Scientist: A phenylalanine stands out on a strand of our target, the DUF3194 domain-containing protein from Thermoplasma, among valines, serines and charged residues.

The target sequence, possibly one domain of the protein, is MTLCAMYNISMAGSHPTTICVVMEKFLESFSELYEIVDEDDPDIMMDFISKFARTDEIMPDDKTVGFVVINADKRLMSVSFSDIDENMKRVIKATAEKFKNKGFKVETDL

The starting minibinder, 65 residues long, is MSAAERKYRRLAKKKGLELKVKTVYDADDRPLTLFKFYRNGRIKAPYLYDENEPDDNSDYLERML

Computed backbone of the complex, before any changes:
Amino acid sequence: MTLCAMYNISMAGSHPTTICVVMEKFLESFSELYEIVDEDDPDIMMDFISKFARTDEIMPDDKTVGFVVINADKRLMSVSFSDIDENMKRVIKATAEKFKNKGFKVETDL
Amino acid sequence: MSAAERKYRRLAKKKGLELKVKTVYDADDRPLTLFKFYRNGRIKAPYLYDENEPDDNSDYLERML
């Protein structure tokens, strides 16, 4: 059983990209997303997806425990997670709140 | 109910999914629609929709869901 999170990412006015990231990599991916969110070079987003997106087949016993929706052009972020421990919730909320420093409206459901 | 919401409720029914719909707001307080597709209480996909910039992502969503 593998735990993962879903991203729905829209940057540079492109169509939304949906990816799954295993939870072992999620916090690293979320911190890196903050660092790159203002980059308008599409290769930077493609490198992010290549680094973090799960490429193997999703198995029936795998679990999605939450999601991050981000639209950089509209400065909108919505974060929702369940079935994660309180330390993980605290780190996710803190990282999501940092996006307000870049002008995002951030909502969290943790 | 908007035309987009009707379309995505039909897609959810076709795929055996539960659809939850939520209004969210961008930094300019403009409303967008967050579609959340669930199977057995687990999120399968979030999809952020802006009816002022509509696109046809139904084929993509049909493959993903």

How do they meet?

Colleague: The structures are modeled, so every effect on binding is a prediction rather than a measurement. That phenylalanine, target F67, touches binder L34 and K36 on strand 2, and I43 and P46 on strand 3. The backbone of binder A27 hydrogen-bonds to that of target K74, while binder K22 and D29 form salt bridges with target E107 and K105.

Scientist: Call the best design so far the parent, and compare each trial with it. What does K44V+L48V do on binder strand 3?

Colleague: Predicted binding is improved, and this becomes the parent. The smaller V48 keeps target L76 but gives up V69, and position 44 trades a faint contact with target M6 for one with F67. The binder shifts, gaining hydrogen bonds from its D26 to target K105 and its K36 to target S80. That repositioning may explain the gain, though neither mutation is isolated.

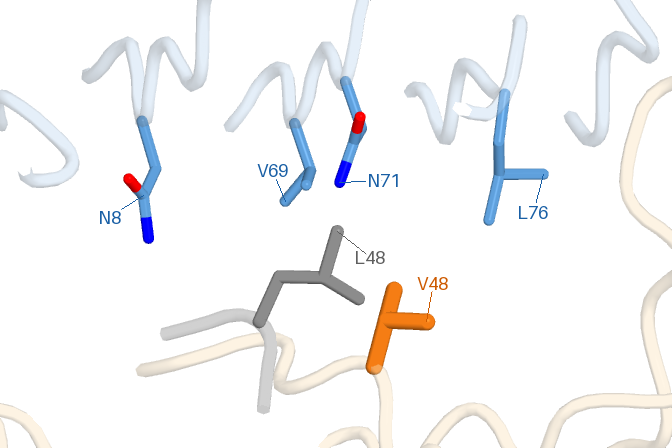
Binder L48V is shown with the old side chain gray, the new one orange, and target V69, N71 and L76 blue. Here and below, any dashes link polar atoms that lie close in one sampled model; only those that persist from model to model count as bonds in the text.

Scientist: What about L32W+K36R on strand 2?

Colleague: The pair is computed to be strongly unfavorable. Tryptophan rests against target K74 and L76, which leucine only grazes. But R36 lies against target F67 in place of lysine's bonds to S80 and E107, and binder D50 and E53 lose their salt bridges to target K74. Those polar losses may outweigh the added packing, and the parent stays.

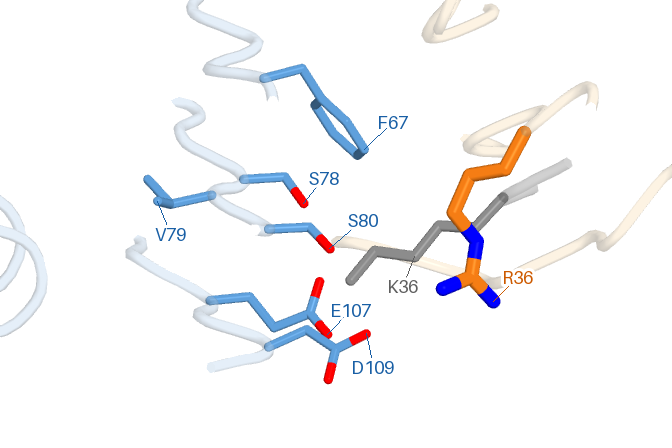
Binder K36R is shown with target F67, S80, E107 and D109.

Scientist: And L32W+P46L+Y49H?

Colleague: Predicted affinity increases, so all three carry forward. In a shifted pose, W32 meets target P16, K74 and L76. L46 keeps proline's contacts with target F67 and V69 and adds S78, S80 and a backbone hydrogen bond to T18. Binder I43 gains target F81 and a backbone hydrogen bond to S82. Position 49 has no lasting contact either way. Leucine generally suits a strand better than proline, which may contribute.

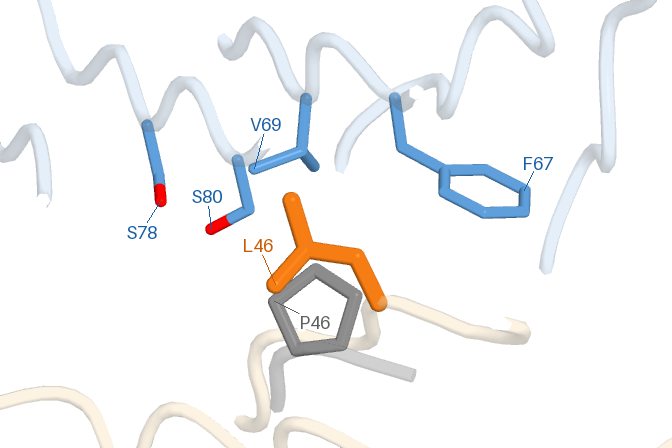
Binder P46L appears beside target F67, V69, S78 and S80.

Scientist: How does K36R+R42H+M64Y fare?

Colleague: It is more likely to bind, by the model, and becomes the parent. This time R36 keeps the bonds to target S80 and E107, though lysine's bridge to D109 goes. On strand 3, H42 touches and hydrogen-bonds to target D83, replacing arginine's salt bridge there and its bond to the T64 backbone. Position 64, on helix 2, leaves target P60 and brushes F67. Both mutations from the second trial are now included, so their effect seems to depend on their surroundings.

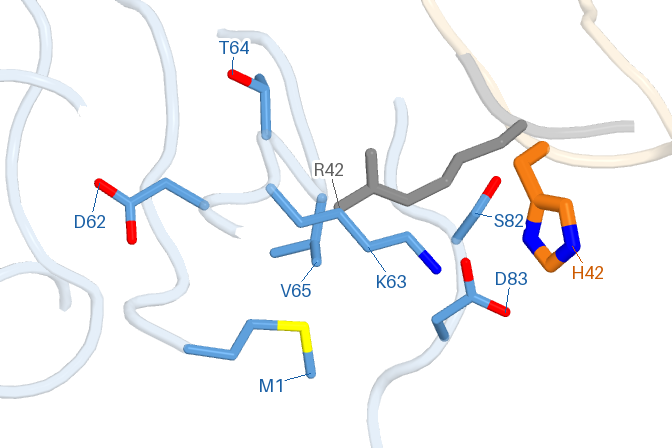
Binder R42H is shown among target K63, T64, S82 and D83.

Scientist: What happens with V24K+Y25F+I43V?

Colleague: Predicted binding is greatly reduced, and the parent stays. There, V24 on strand 1 touches target L76 and E107, its neighbor Y25 makes little contact, and I43 nestles among target F67, S80, F81 and S82. The variant has no reliable placement, so lost nonpolar packing is only a guess.

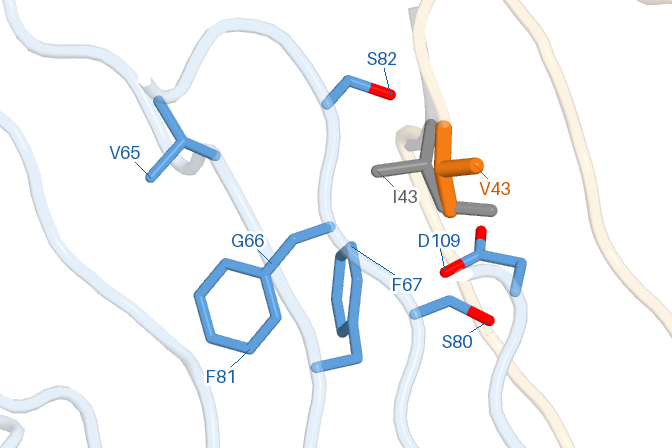
Binder I43V is laid onto the parent's pose near target F67, S80, F81 and S82.

Scientist: And W32F+L46Y+V48N?

Colleague: That is computed to be highly unfavorable, with no dependable pose, and is dropped. The parent's W32 covers target K74 and L76, while its L46 and V48 share target V69. A bulky tyrosine and a polar asparagine may fit poorly around that valine.

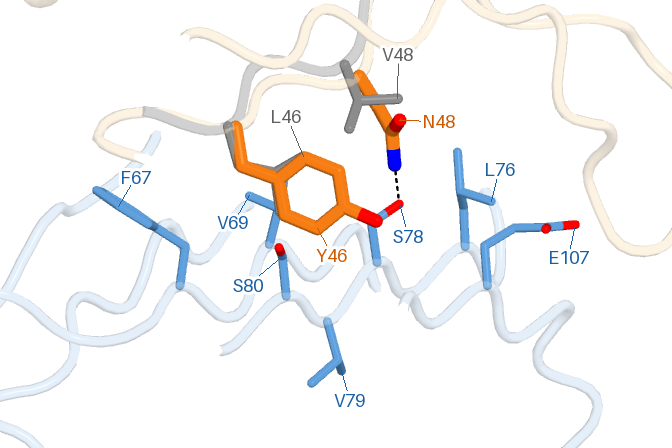
Binder L46Y+V48N appears with target F67, V69, L76 and S78.

Scientist: What does A27Q+H42Y+L46V give?

Colleague: Predicted affinity decreases, so the parent holds. In the loop, Q27 retains alanine's contacts and adds a hydrogen bond to the target D73 backbone. Y42 spreads over target K63, S82 and D83 but lacks histidine's hydrogen bond, and the shorter V46 loses target S78. Binder R36 also leaves target S80 and E107 for D109. The new contacts apparently do not repay the losses.

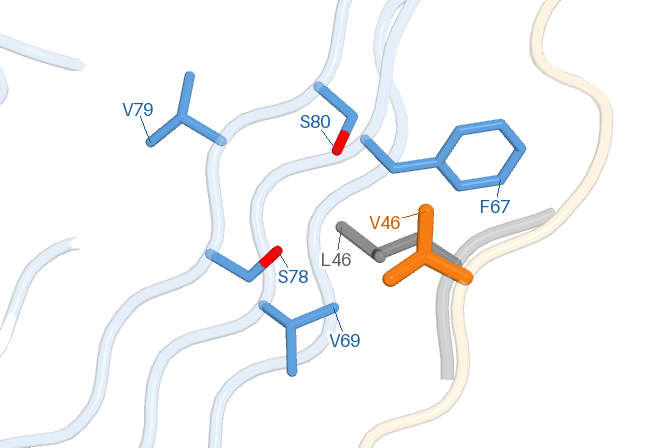
Binder L46V is shown near target F67, V69 and S78.

Scientist: Suppose strand 1 takes Y25W+D26W?

Colleague: The design is far less likely to bind, by the model, and is set aside. The parent's Y25 only skims the target, but its D26 lies against target K74 and L76 and makes a backbone hydrogen bond to K105. Two large rings might disrupt that fit, though no trustworthy pose shows how.

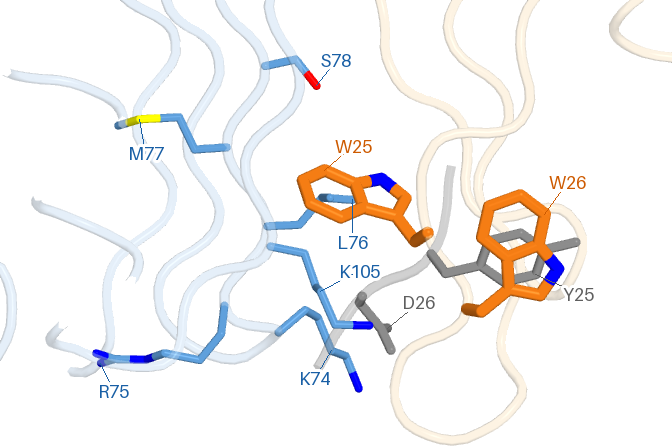
Binder Y25W+D26W is overlaid on the parent's pose beside target K74, L76 and K105.

Scientist: How about A27E+W32F+I43V?

Colleague: Predicted binding is sharply reduced, and none is kept. E27 loses alanine's backbone bond to target K74. F32 keeps tryptophan's partners, and V43 keeps most of isoleucine's contacts. Elsewhere, binder D26 and D29 lose their bonds to target K105, and binder R36 its bridge to target E107, suggesting that a whole polar network loosens.

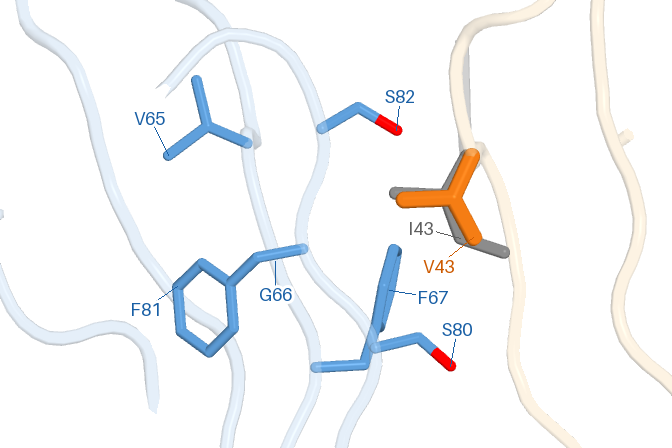
Binder I43V appears with target F67, S80, F81 and S82.

Scientist: And V24N+A27V+R30K?

Colleague: Predicted affinity decreases steeply, leaving the parent in place. Position 30, near target K74 in the parent, remains positive. Asparagine may suit target L76 less than valine does, and a branched residue at 27 could disturb the backbone pairing, but the variant's position is too uncertain to tell.

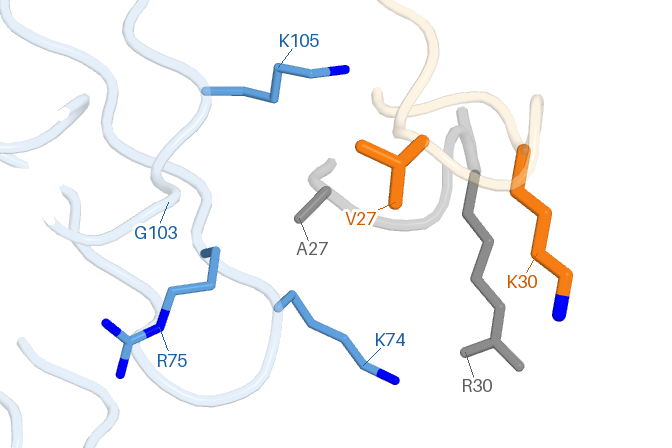
Binder A27V+R30K is laid onto the parent's pose near target K74, R75 and K105.

Scientist: What comes of V24Y+W32N+L46F?

Colleague: This trial is computed to be very unfavorable and is discarded. The parent's V24 and W32 both touch target L76, and its L46 spans target F67, V69 and S78. Enlarging two of these while making the other small and polar plausibly spoils the fit, although no clear pose emerges.

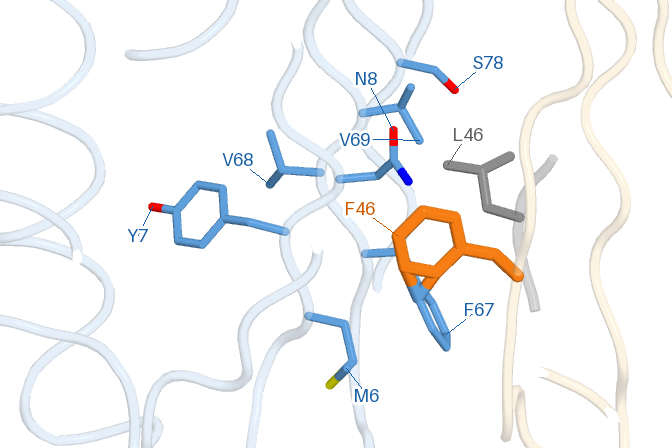
Binder L46F is shown with target M6, F67, V69 and S78.

Scientist: What about D26T+I43L+L46D?

Colleague: Binding is much less likely, by the model, so the parent remains. All three positions contact the target in the parent, and the variant cannot be placed reliably. Aspartate at 46 would bring a charge against nonpolar target F67 and V69, a likely cost, though the other mutations may share the blame.

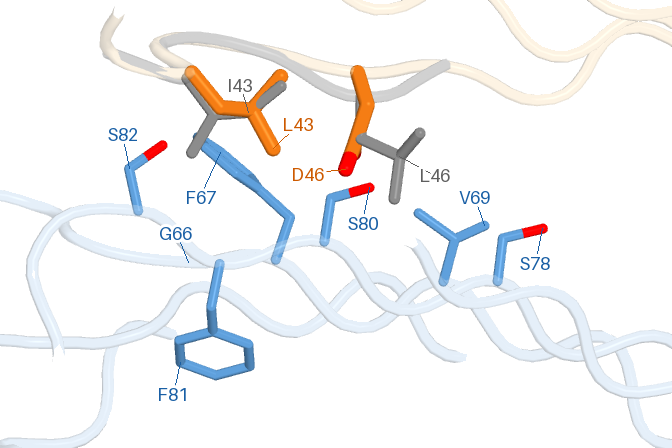
Binder I43L+L46D is overlaid on the parent's pose by target F67, V69, S80 and F81.

Scientist: And L34M+R36A on strand 2?

Colleague: Predicted binding is greatly reduced, with no settled pose, and both are dropped. The parent's L34 only brushes target S78 and E107, whereas its R36 bonds to target S80 and E107. Alanine's side chain can make neither bond, which makes it the likelier cause.

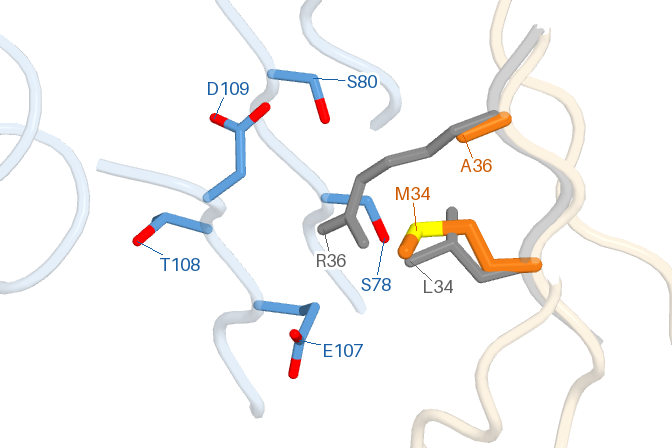
Binder L34M+R36A is laid onto the parent's pose beside target S78, S80 and E107.

Scientist: How does H42R+I43T+V48W do?

Colleague: It is computed to be strongly unfavorable and is not kept. Arginine replaces the histidine at target D83, threonine offers less nonpolar surface to target F67 and F81, and tryptophan may crowd target V69. Without a credible pose, those explanations remain tentative.

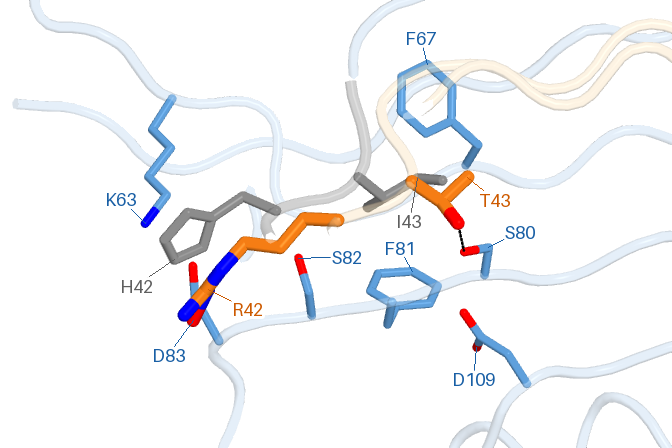
Binder H42R+I43T appears with target F67, F81, S82 and D83.

Scientist: What of W32F+H42R+L46P?

Colleague: Predicted affinity decreases greatly, and the parent stands. Positions 42 and 46 revert to their starting residues, while the ring facing target K74 and L76 shrinks. The new contacts are uncertain, but proline may forfeit leucine's reach to target S78.

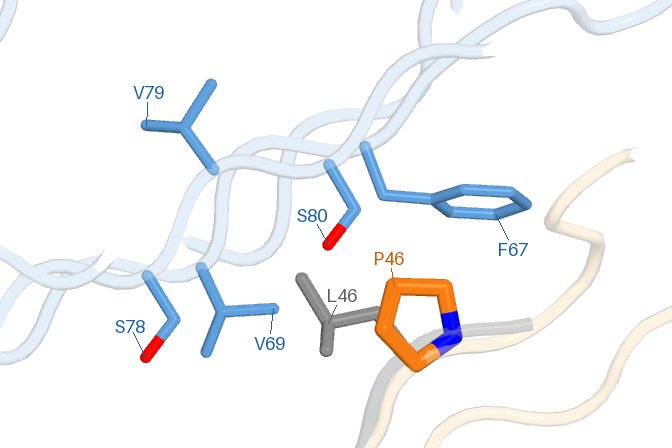
Binder L46P is overlaid on the parent's pose near target F67, V69 and S78.

Scientist: And I43L+V44A?

Colleague: The pair makes binding far less likely, by the model, and is rejected. L43 retains target F67, S80, F81 and the backbone bond to S82, but no longer presses against that serine. Position 44 grazes target F67 either way, and binder V24 and D26 lose target L76. These modest changes do not fully explain so large a drop.

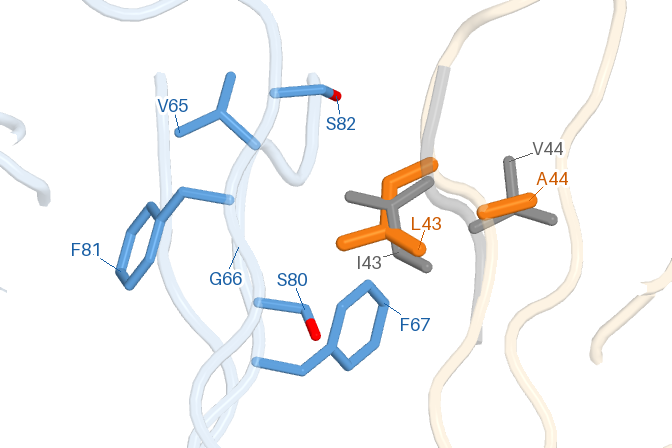
Binder I43L+V44A is shown with target F67, S80, F81 and S82.

Scientist: What does I43L+Y64R+L65V do?

Colleague: Predicted binding is much reduced, so nothing carries forward. L43 keeps its backbone bond but loses packing with target F81 and S82, while positions 64 and 65 have little or no contact before or after. Binder D26 and L46 lose target L76 and S78 respectively, although new contacts form at target D109. Isoleucine's particular branching may matter, but I43L is not isolated.

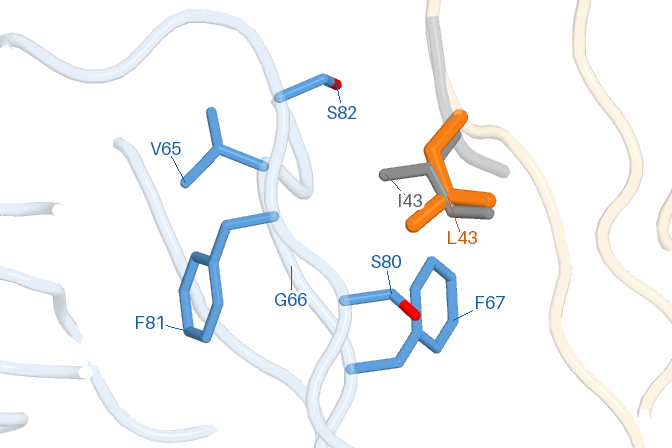
Binder I43L appears beside target F67, S80, F81 and S82.

Scientist: How about I43Q+A45F?

Colleague: It is computed to be highly unfavorable, and the parent is retained. Glutamine would put a polar amide by target F67 and F81, and phenylalanine adds bulk where binder A45 just skims target F67. Either could interfere, but there is no dependable pose to consult.

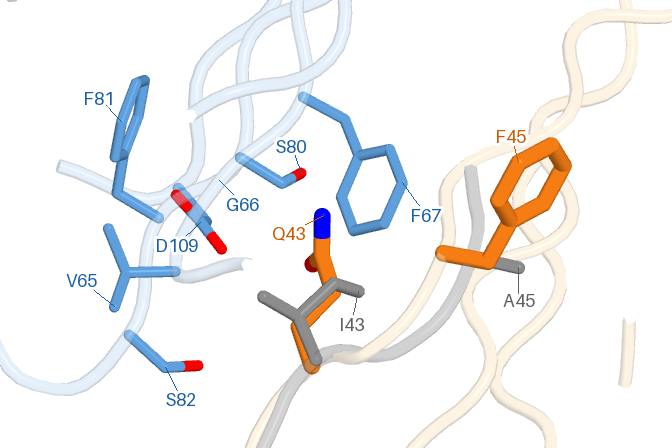
Binder I43Q+A45F is laid onto the parent's pose by target F67, F81 and S82.

Scientist: And R30D+I43L+L46P?

Colleague: Predicted affinity decreases sharply, and the variant is dropped. D30 removes a positive charge near target K74 but finds no steady partner. L43 keeps only target F67, and P46 loses target S78 while gaining M6. Binder D26 and R36 also lose their bonds to target K105, S80 and E107. Any relief of repulsion seems outweighed.

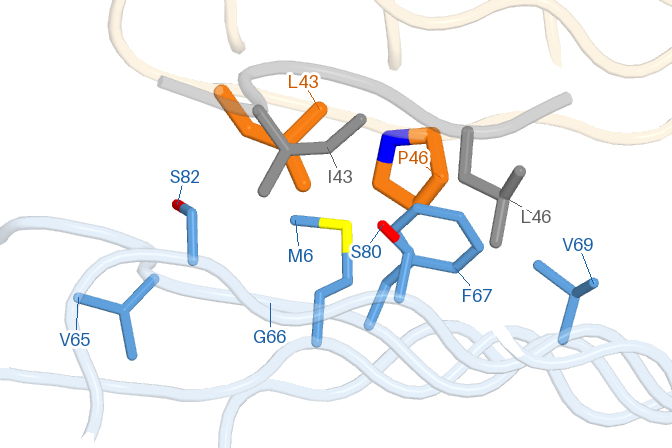
Binder I43L+L46P is shown with target M6, F67, V69, S80 and S82.

Scientist: Which design is best overall?

Colleague: The one from the fourth trial, carrying L32W+K36R+R42H+K44V+P46L+L48V+Y49H+M64Y. Its predicted binding is greatly improved over the start, and its interface is modeled with confidence.

Its sequence is MSAAERKYRRLAKKKGLELKVKTVYDADDRPWTLFRFYRNGHIVALYVHDENEPDDNSDYLERYL

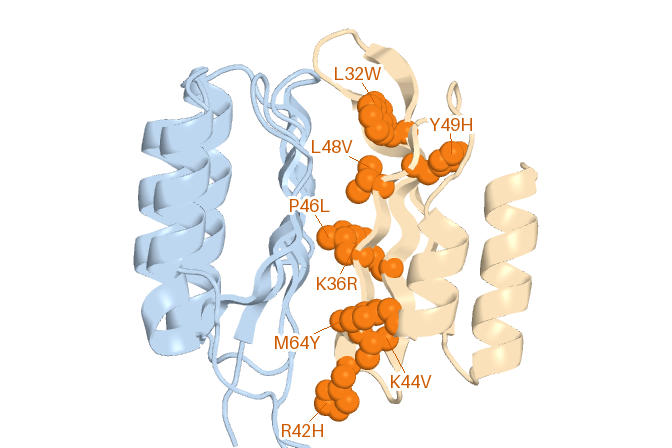
The final complex shows the target in pale blue and the binder in pale orange, with side chains that differ from the start as orange spheres.

Scientist: So what does this target want from a binder?

Colleague: The predictions favor aliphatic side chains along binder strand 3: I43 against target F67 and F81, with its backbone bonded to S82; L46 across target F67, V69 and S78; and V48 at target V69. They also favor nonpolar cover for target L76, supplied by binder V24 and W32.

Around that packing, they favor polar links: binder D26 and D29 to target K105, the backbone of the small A27 to target K74, the positive K22 and R36 to target E107, and hydrogen bonds from binder R36 and H42 to target S80 and D83.

They argue against polar or aromatic replacements at binder 46 and 48, added bulk at 24 through 27, and shrinking 32 or 36. Every variant replacing I43 is computed to be strongly unfavorable, even with leucine or valine. Since the mutations all come in groups, each preference is an inference, but the predictions favor keeping the packing and polar links together over simply adding contacts.